# Reading a nanobody interface through its replacements

The target is from heterogeneous nuclear ribonucleoprotein L-like isoform X2 of Dendronephthya gigantea: MYSLKKESNPIPNPLHDTPPSRVIHCRAVADGTKETDLIGVLQPFGKITYVALLPKIRQALVEFEDIDSAVALVRFAQGNPIVLLGRQMYVNFSKSQEIKRLLNTKISIPAPRSLKSPNI

The starting binder is a nanobody: QVQLVESGGGVVQTGDSLMLSCTVSGHISERSLMGWFRQTPRKQREFVAAIGNSGLLLIYGNSVKGRFTVSRDNAKNMVYLRMNSLKPEDTAVYFCAVRKAPGGPYISASDVDYWGQGTQVTVSS

In silico complex, binder last:
């Protein structure tokens, strides 16, 4: 179930042109979500090494230790909703992989606007 | 080193509800998935439901979605399966199962590290 890409604003269901990454971009994160909630719902896919919660824009970045874990999560989400605090959360690969390699303790992707993500 | 003991099986009628319990002993990591499979004669074990250690990730097989609920109580080391609106097709031996190591979301029988002995559920017409 690969999702078809919309214009330049990817949706989890269609085909995506974002390459696999250890960093997952989460959208539509429910209000009131804490880092422990994100870890709790996502860590069955693999070891999480970093979480950046962006509550003002209802987004988050989650880094897995292994890229295979991130791939498994994205593929799972294409056929199975991930629900957190009563709301479906959408996940896809992030482009922050290149920047993350240079930073030990933070993500340098624009925190309040992680991408030029136009939707959600 | 992990032991799983199911209970709560029995004979019920179509439309009834039943709750299965699984007692877990031994160490279970925070990244584990626990859940339920079922098996009828001459068929492979079918995935029923799974739940992550935190209780936040819930996964259901298509044939039980909307009718069954998986849950857990970590203080008691218990995993539950509440089965509502039971049908004769739900007749099977139900197995509690644990996948210890993460490796993806797939809940096939080949990914299970520990099985319980199973408990019979029979749904009469």
């Amino acid at each position: 179930m690969y999702s078809l890409k919309k214009e330049s604003n990817p949706i989890p269901n269609p085909l995506h042109d974002t390459p696999p990454s250890r960093v997952i971009h989460c959208r539509a994160v429910a209000d009131g979500t804490k880092e422990t909630d994100l870890i709790g719902v996502l860590q069955p896919f693999g070891k999480i090494t970093y979480v950046a919660l962006l509550p003002k824009i209802r987004q988050a970045l989650v880094e897995f230790e292994d890229i295979d874990s991130a791939v498994a999560l994205v593929r799972f989400a294409q056929g199975n909703p991930i629900v957190l605090l009563g709301r479906q959360m959408y996940v896809n690969f992030s482009k922050s992989q290149e920047i993350k390699r240079l930073l030990n303790t933070k993500i340098s992707i624009p925190a309040p606007r992680s991408l030029k993500s136009p939707n959600i | 080193q992990v032991q799983l003991v199911e209970s709560g099986g029995g004979v019920v009628q179509t439309g009834d509800s039943l709750m299965l319990s699984c007692t877990v002993s031994g160490h279970i990591s925070e990244r584990s998935l626990m859940g339920w499979f079922r098996q009828t004669p001459r068929k492979q074990r079918e995935f029923v439901a799974a739940i992550g250690n935190s209780g936040l990730l819930l996964i259901y097989g298509n044939s039980v979605k909307g009718r069954f609920t998986v849950s857990r109580d970590n203080a008691k080391n218990m995993v539950y399966l509440r089965m509502n609106s039971l049908k004769p097709e739900d007749t099977a031996v139900y197995f509690c199962a644990v996948r210890k190591a993460p490796g993806g979301p797939y809940i096939s029988a080949s990914d299970v590290d520990y099985w319980g002995q199973g408990t019979q559920v029979t749904v009469s017409s």

Numbering is sequential along each chain, not an antibody scheme. The target site spans two helical stretches, D37 to F45 and A72 to G79, and neighbouring loops. It offers greasy side chains (V41, P44, F45, F76) and exposed backbone to the binder's three CDR loops.

Every structure and effect described here comes from modelling the complex, not from measurement. Each candidate is built on the current lead, initially the starting binder, and compared with it.

## E30G/R99D/P105G

Binder E30 grazes target Q43, R99 hydrogen-bonds to the backbone of target P44, and P105 rests on target F45 and F76. What follows from replacing all three?

Prediction: Computed binding drops sharply, with no reliable pose. Lost packing, a looser CDR3 or the reversed charge could each contribute.

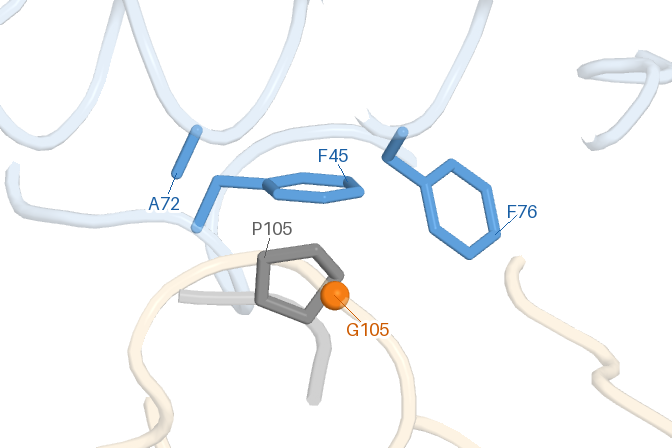
P105G beside target F45, A72 and F76, binders superimposed, with old side chains gray, new ones orange and target residues blue. In every panel, a dashed line is a polar contact in that particular model; the text counts only contacts that most of the models share.

## S54D/I59L/R99S/P105A

In CDR2, S54 hydrogen-bonds to the backbone of target G40, and I59 touches target F76. Can these change along with R99 and P105?

Prediction: The set is predicted to be strongly deleterious, and placement becomes uncertain. Aspartate may be a poor substitute because it lacks serine's hydroxyl donor.

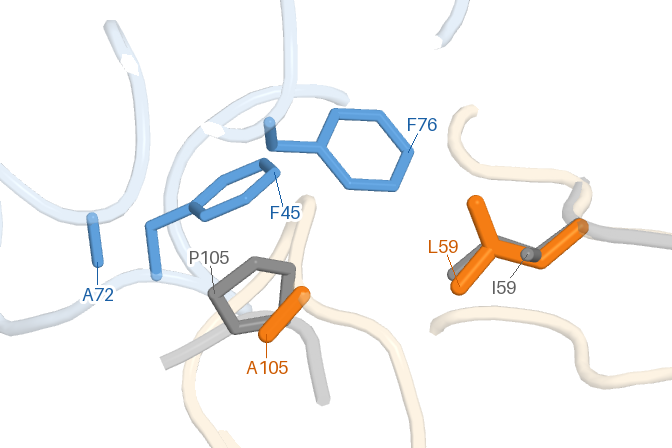
P105A and I59L near target F45, A72 and F76, binders superimposed.

## S54N/P102K/G104L

Binder S54 sits on target G40, P102 meets target G46, and G104 brushes target F45 and A72. Do larger side chains help?

Prediction: Computed binding goes down. Without a dependable pose, no single replacement can be blamed.

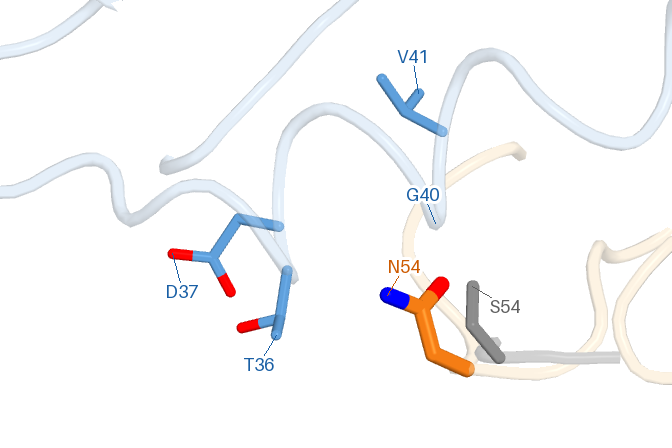
S54N with target T36, D37, G40 and V41.

## G104I

What about isoleucine alone at binder G104, on the fringe of target F45 and A72?

Prediction: Computed binding rises greatly, making this the current lead. I104 only skims target A72 and F76, too little to explain the gain, though it may restrict the loop's shape.

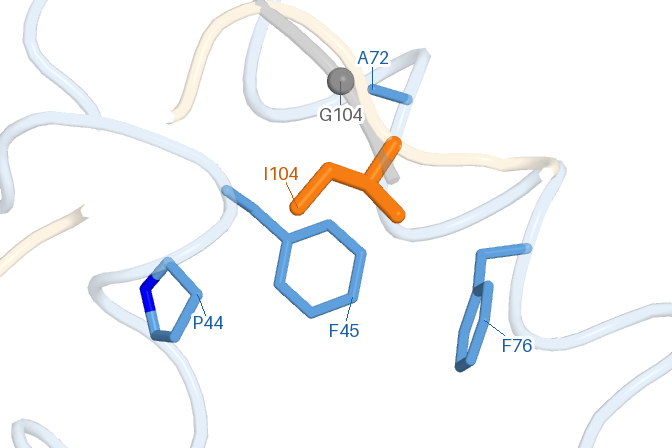
G104I with target P44, F45, A72 and F76.

## G52N/R99M/I104G

Binder G52 lightly touches target P44, R99 now has no stable partner, and I104 skims target A72 and F76. What happens when two change and the third reverts?

Prediction: The combination is predicted to be highly beneficial and becomes the current lead. N52 hydrogen-bonds to the backbone of target G40 and lies against P44, while M99 makes no lasting contact and G104 grazes target R75 and F76.

The pose shifts: binder L57 trades target P44 for F76, A101 gains F45, and P102 takes over from P105 on F76. Asparagine's amide plausibly anchors this arrangement, but its effect is not isolated.

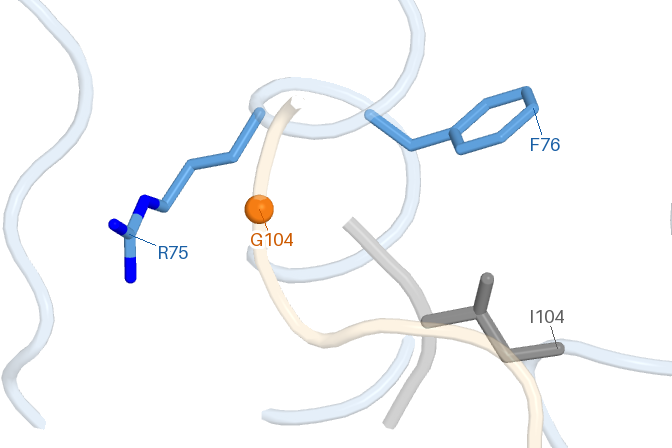
I104G near target R75 and F76, binders superimposed.

## A109E

Binder A109 has no regular target partner. Does a negative charge here matter?

Prediction: The replacement is predicted to be neutral and is not kept. E109 also stays clear of the target, which probably explains why.

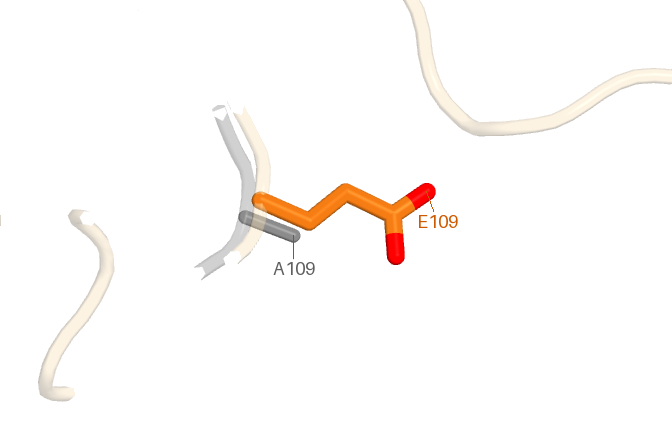
A109E, with no target residue close enough to draw.

## E30R/A101P/G103P/G104D

Binder A101 nestles against target P44 and F45. E30 grazes target Q43, and G103 and G104 skirt target A72, R75 and F76. How does a stiffer, differently charged design fare?

Prediction: Computed binding plunges, and the pose is unresolved. Two more prolines may deny CDR3 the shape it needs.

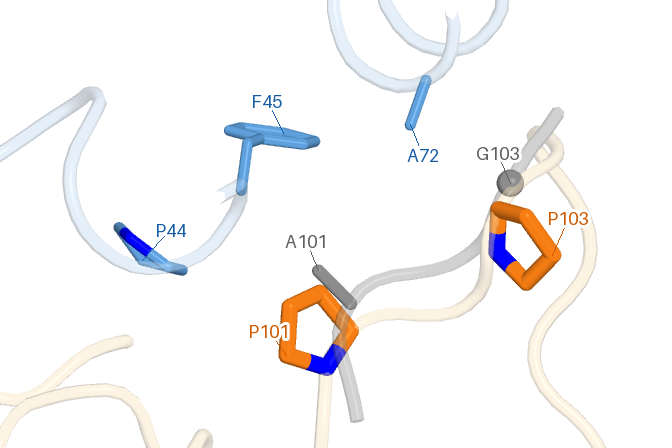
A101P and G103P with target P44, F45 and A72.

## S54R/L56N/P102Y

Binder S54 bonds to target G40, L56 covers target D37, G40 and V41, and P102 leans on target F76. Will more polar groups suit?

Prediction: A large loss is predicted, with no trustworthy pose. Arginine may crowd target G40, and asparagine offers V41 little nonpolar surface.

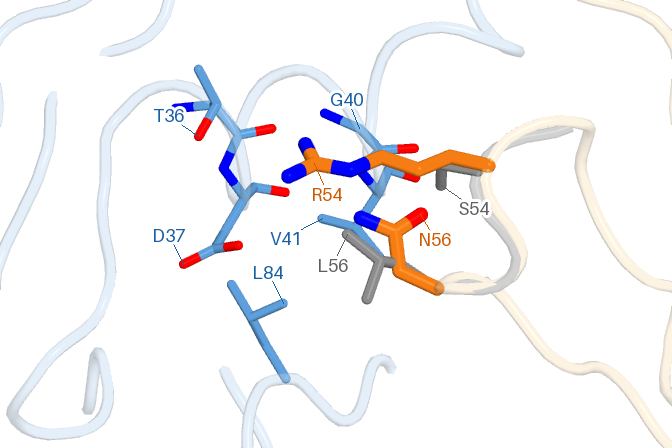
L56N and S54R near target T36, D37, G40, V41 and L84, binders superimposed.

## K100R

Binder K100 makes no sustained target contact. Does arginine change anything?

Prediction: Computed binding holds level, so the current lead stands. R100 keeps the charge and likewise finds no partner.

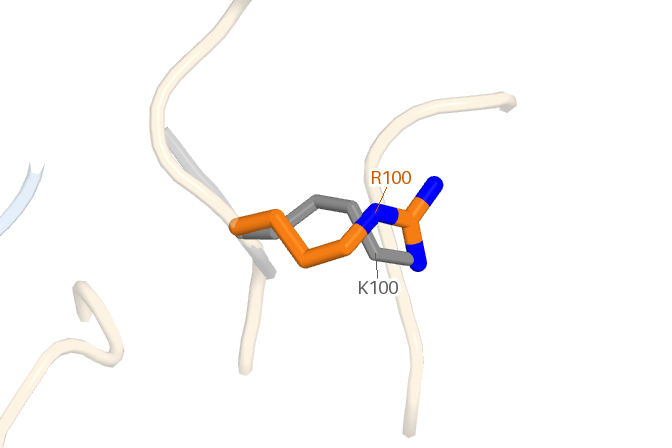
K100R, with no target residue within drawing range.

## R31P

In CDR1, R31 lies across target Q43, P44, G46 and K47. Can proline stand in?

Prediction: The replacement is predicted to be deleterious. P31 reaches only target Q43, suggesting that arginine's length matters for spanning this turn.

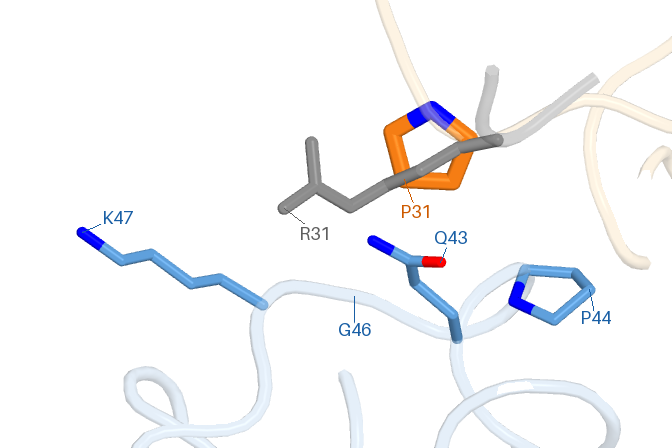
R31P with target Q43, P44, G46 and K47.

## E30Y/L56Y/A101T/G103H

Binder L56 covers target D37, G40 and V41, and A101 meets target P44 and F45, while E30 and G103 make only glancing contact. Is there room for more bulk?

Prediction: Computed binding falls steeply, leaving no credible pose. Crowding at 56 or 101 is one possible cause.

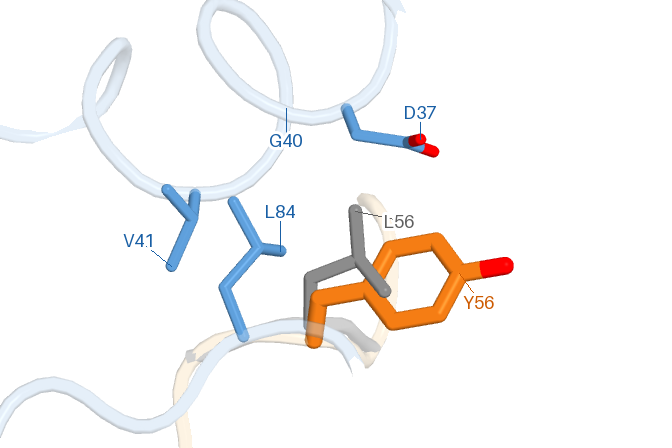
L56Y near target D37, G40, V41 and L84, binders superimposed.

## R31N/L33Y/N52I/I59V

Binder R31, L33 and N52 all touch target P44, N52 also bonds to target G40, and I59 meets target F76. What does remodelling this group do?

Prediction: It is predicted to be severely deleterious, with the pose in doubt. Isoleucine cannot supply N52's side-chain hydrogen bond, one of several possible costs.

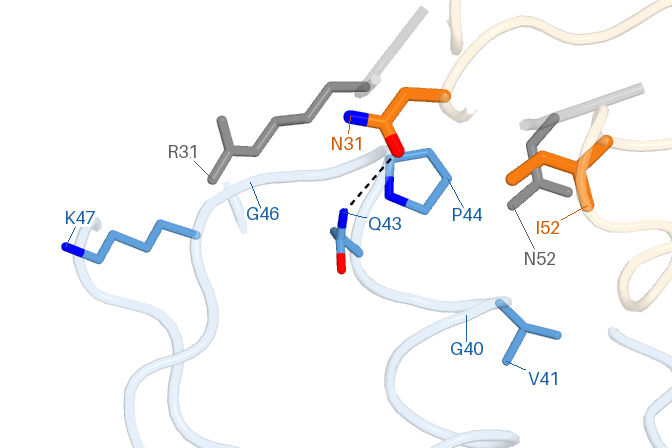
R31N and N52I with target G40, V41, Q43, P44, G46 and K47.

## R31Y/N52G/L56F/I59T

Binder R31 spans target Q43 to K47, N52 bonds to target G40, and L56 and I59 meet target V41 and F76 respectively. Do two aromatics and two smaller residues serve?

Prediction: Computed binding goes far down, and no pose is convincing. The amide at 52 is again missing, though three other contacts change too.

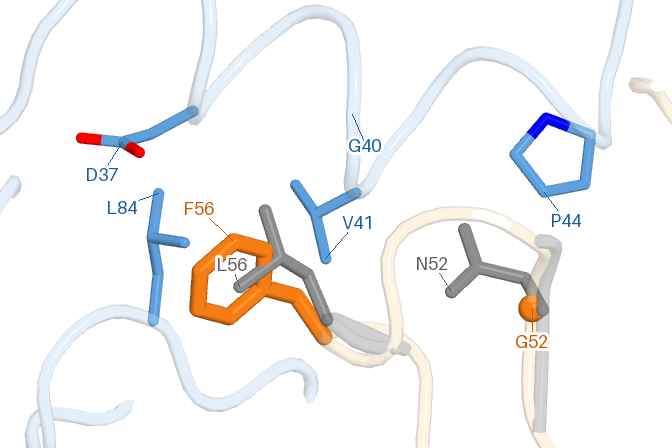
L56F and N52G near target D37, G40, V41, P44 and L84, binders superimposed.

## N53W/K100R/Y106V/S108T

None of these four binder residues touches the target consistently. Can replacing them matter?

Prediction: Computed binding goes up, and all four enter the current lead. They still make no stable contact, but the backbone of binder E30 and residue N52 gain hydrogen bonds to target Q43. Binder P105 gains packing on target Q78, while R31 loses its packing on Q43.

The effect is probably indirect, through loop shape. K100R alone was neutral, which points toward the other three or the combination.

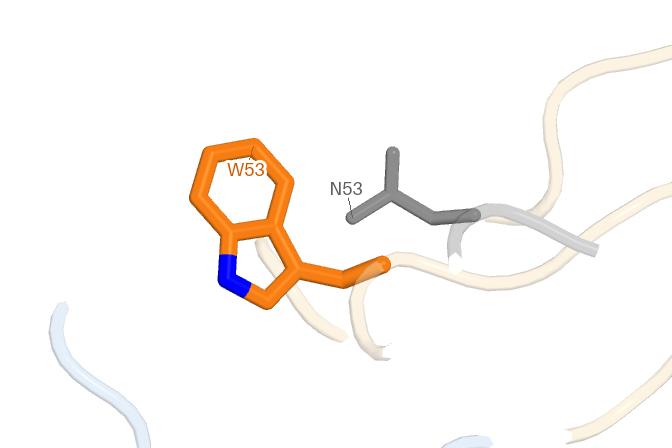
N53W, with no target residue near enough to show.

## P105V

Binder P105 now rests on target Q78, and its backbone hydrogen-bonds to target N80. Is the similarly sized valine equivalent?

Prediction: Computed binding declines. V105 keeps the N80 bond but sits on target G79, and binder N52 loses its bond to target Q43. Proline's ring probably helps position CDR3, consistent with the earlier glycine and alanine candidates.

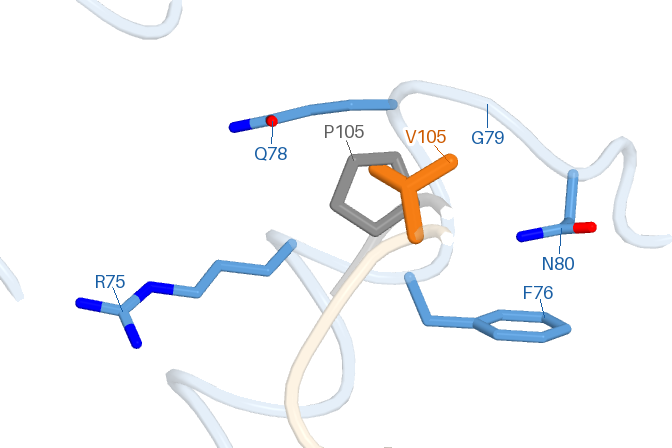
P105V with target R75, F76, Q78, G79 and N80.

## I59K

Binder I59 lies against target F76. How does lysine compare?

Prediction: This single replacement is predicted to be strongly deleterious, and the pose becomes unreliable. A flexible, charged chain probably fits the aromatic patch less well than compact, nonpolar isoleucine.

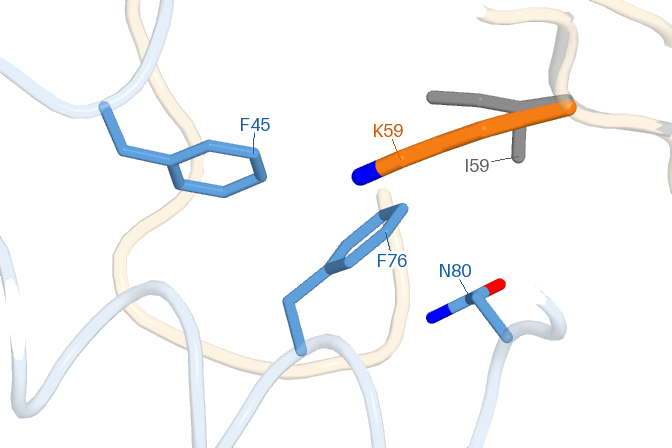
I59K near target F45, F76 and N80, binders superimposed.

## H27T/L33K/L56K/A101W

Binder H27 has no fixed partner, L33 and A101 meet target P44, and L56 covers target D37, G40 and V41. Could lysines and a tryptophan find new partners?

Prediction: Computed binding drops heavily, with no clear pose. Any attraction to target D37 may be outweighed by burying charge or overfilling position 101.

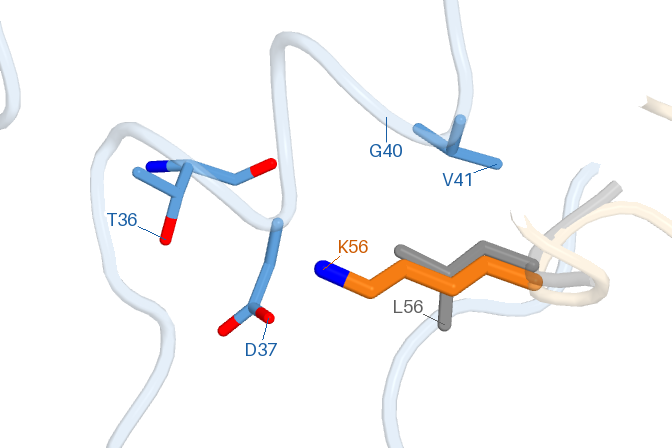
L56K near target T36, D37, G40 and V41, binders superimposed.

## H27Q/R31S/L56I/L57P

Binder R31 now hydrogen-bonds to the backbone of target Q43 and G46. L56 and L57 share target V41, L57 also meets F45, and H27 is free. Are these replacements tolerated?

Prediction: They are predicted to be very deleterious, and the binder cannot be placed with confidence. Serine lacks arginine's reach, and proline may distort CDR2.

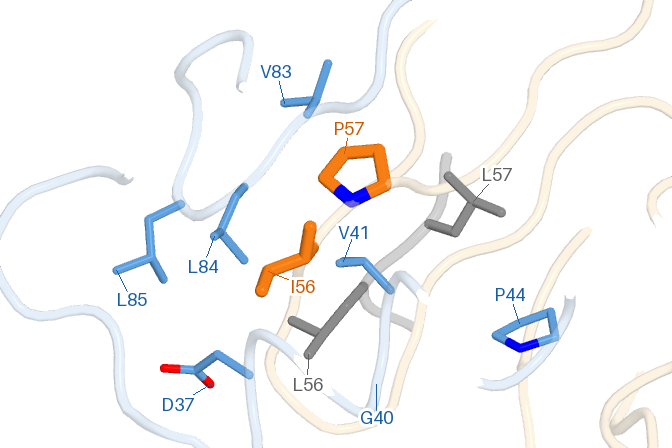
L56I and L57P with target D37, G40, V41, P44, V83, L84 and L85.

## What the predictions favor

The best design carries G52N/N53W/R99M/K100R/Y106V/S108T. Its modelled interface is confident, and its computed binding is far above that of the start.

Its sequence is: QVQLVESGGGVVQTGDSLMLSCTVSGHISERSLMGWFRQTPRKQREFVAAINWSGLLLIYGNSVKGRFTVSRDNAKNMVYLRMNSLKPEDTAVYFCAVMRAPGGPVITASDVDYWGQGTQVTVSS

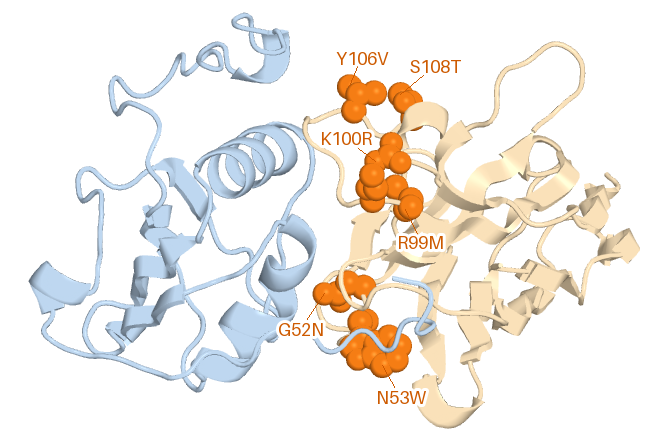
The final complex, target pale blue and binder pale orange, with side chains that differ from the start as orange spheres.

The predictions favor a nonpolar core with hydrogen bonds around it. Binder L33, L56, L57, I59, A101 and P102 cover target V41, P44, F45 and F76. Small polar side chains, N52 and S54, address the backbone of target G40, and N52 also bonds to Q43. The long R31 reaches the backbone of target Q43 and G46, while the rigid P105 sits by target Q78 and N80.

Single replacements argue against lysine at binder position 59, proline at 31 and valine at 105. Combined ones suggest, less firmly, avoiding charge or bulk at 33, 54, 56 and 101, and losing the amide at 52. Positions outside the contact surface can be neutral, yet some appear to help by shaping the loops that do touch this target.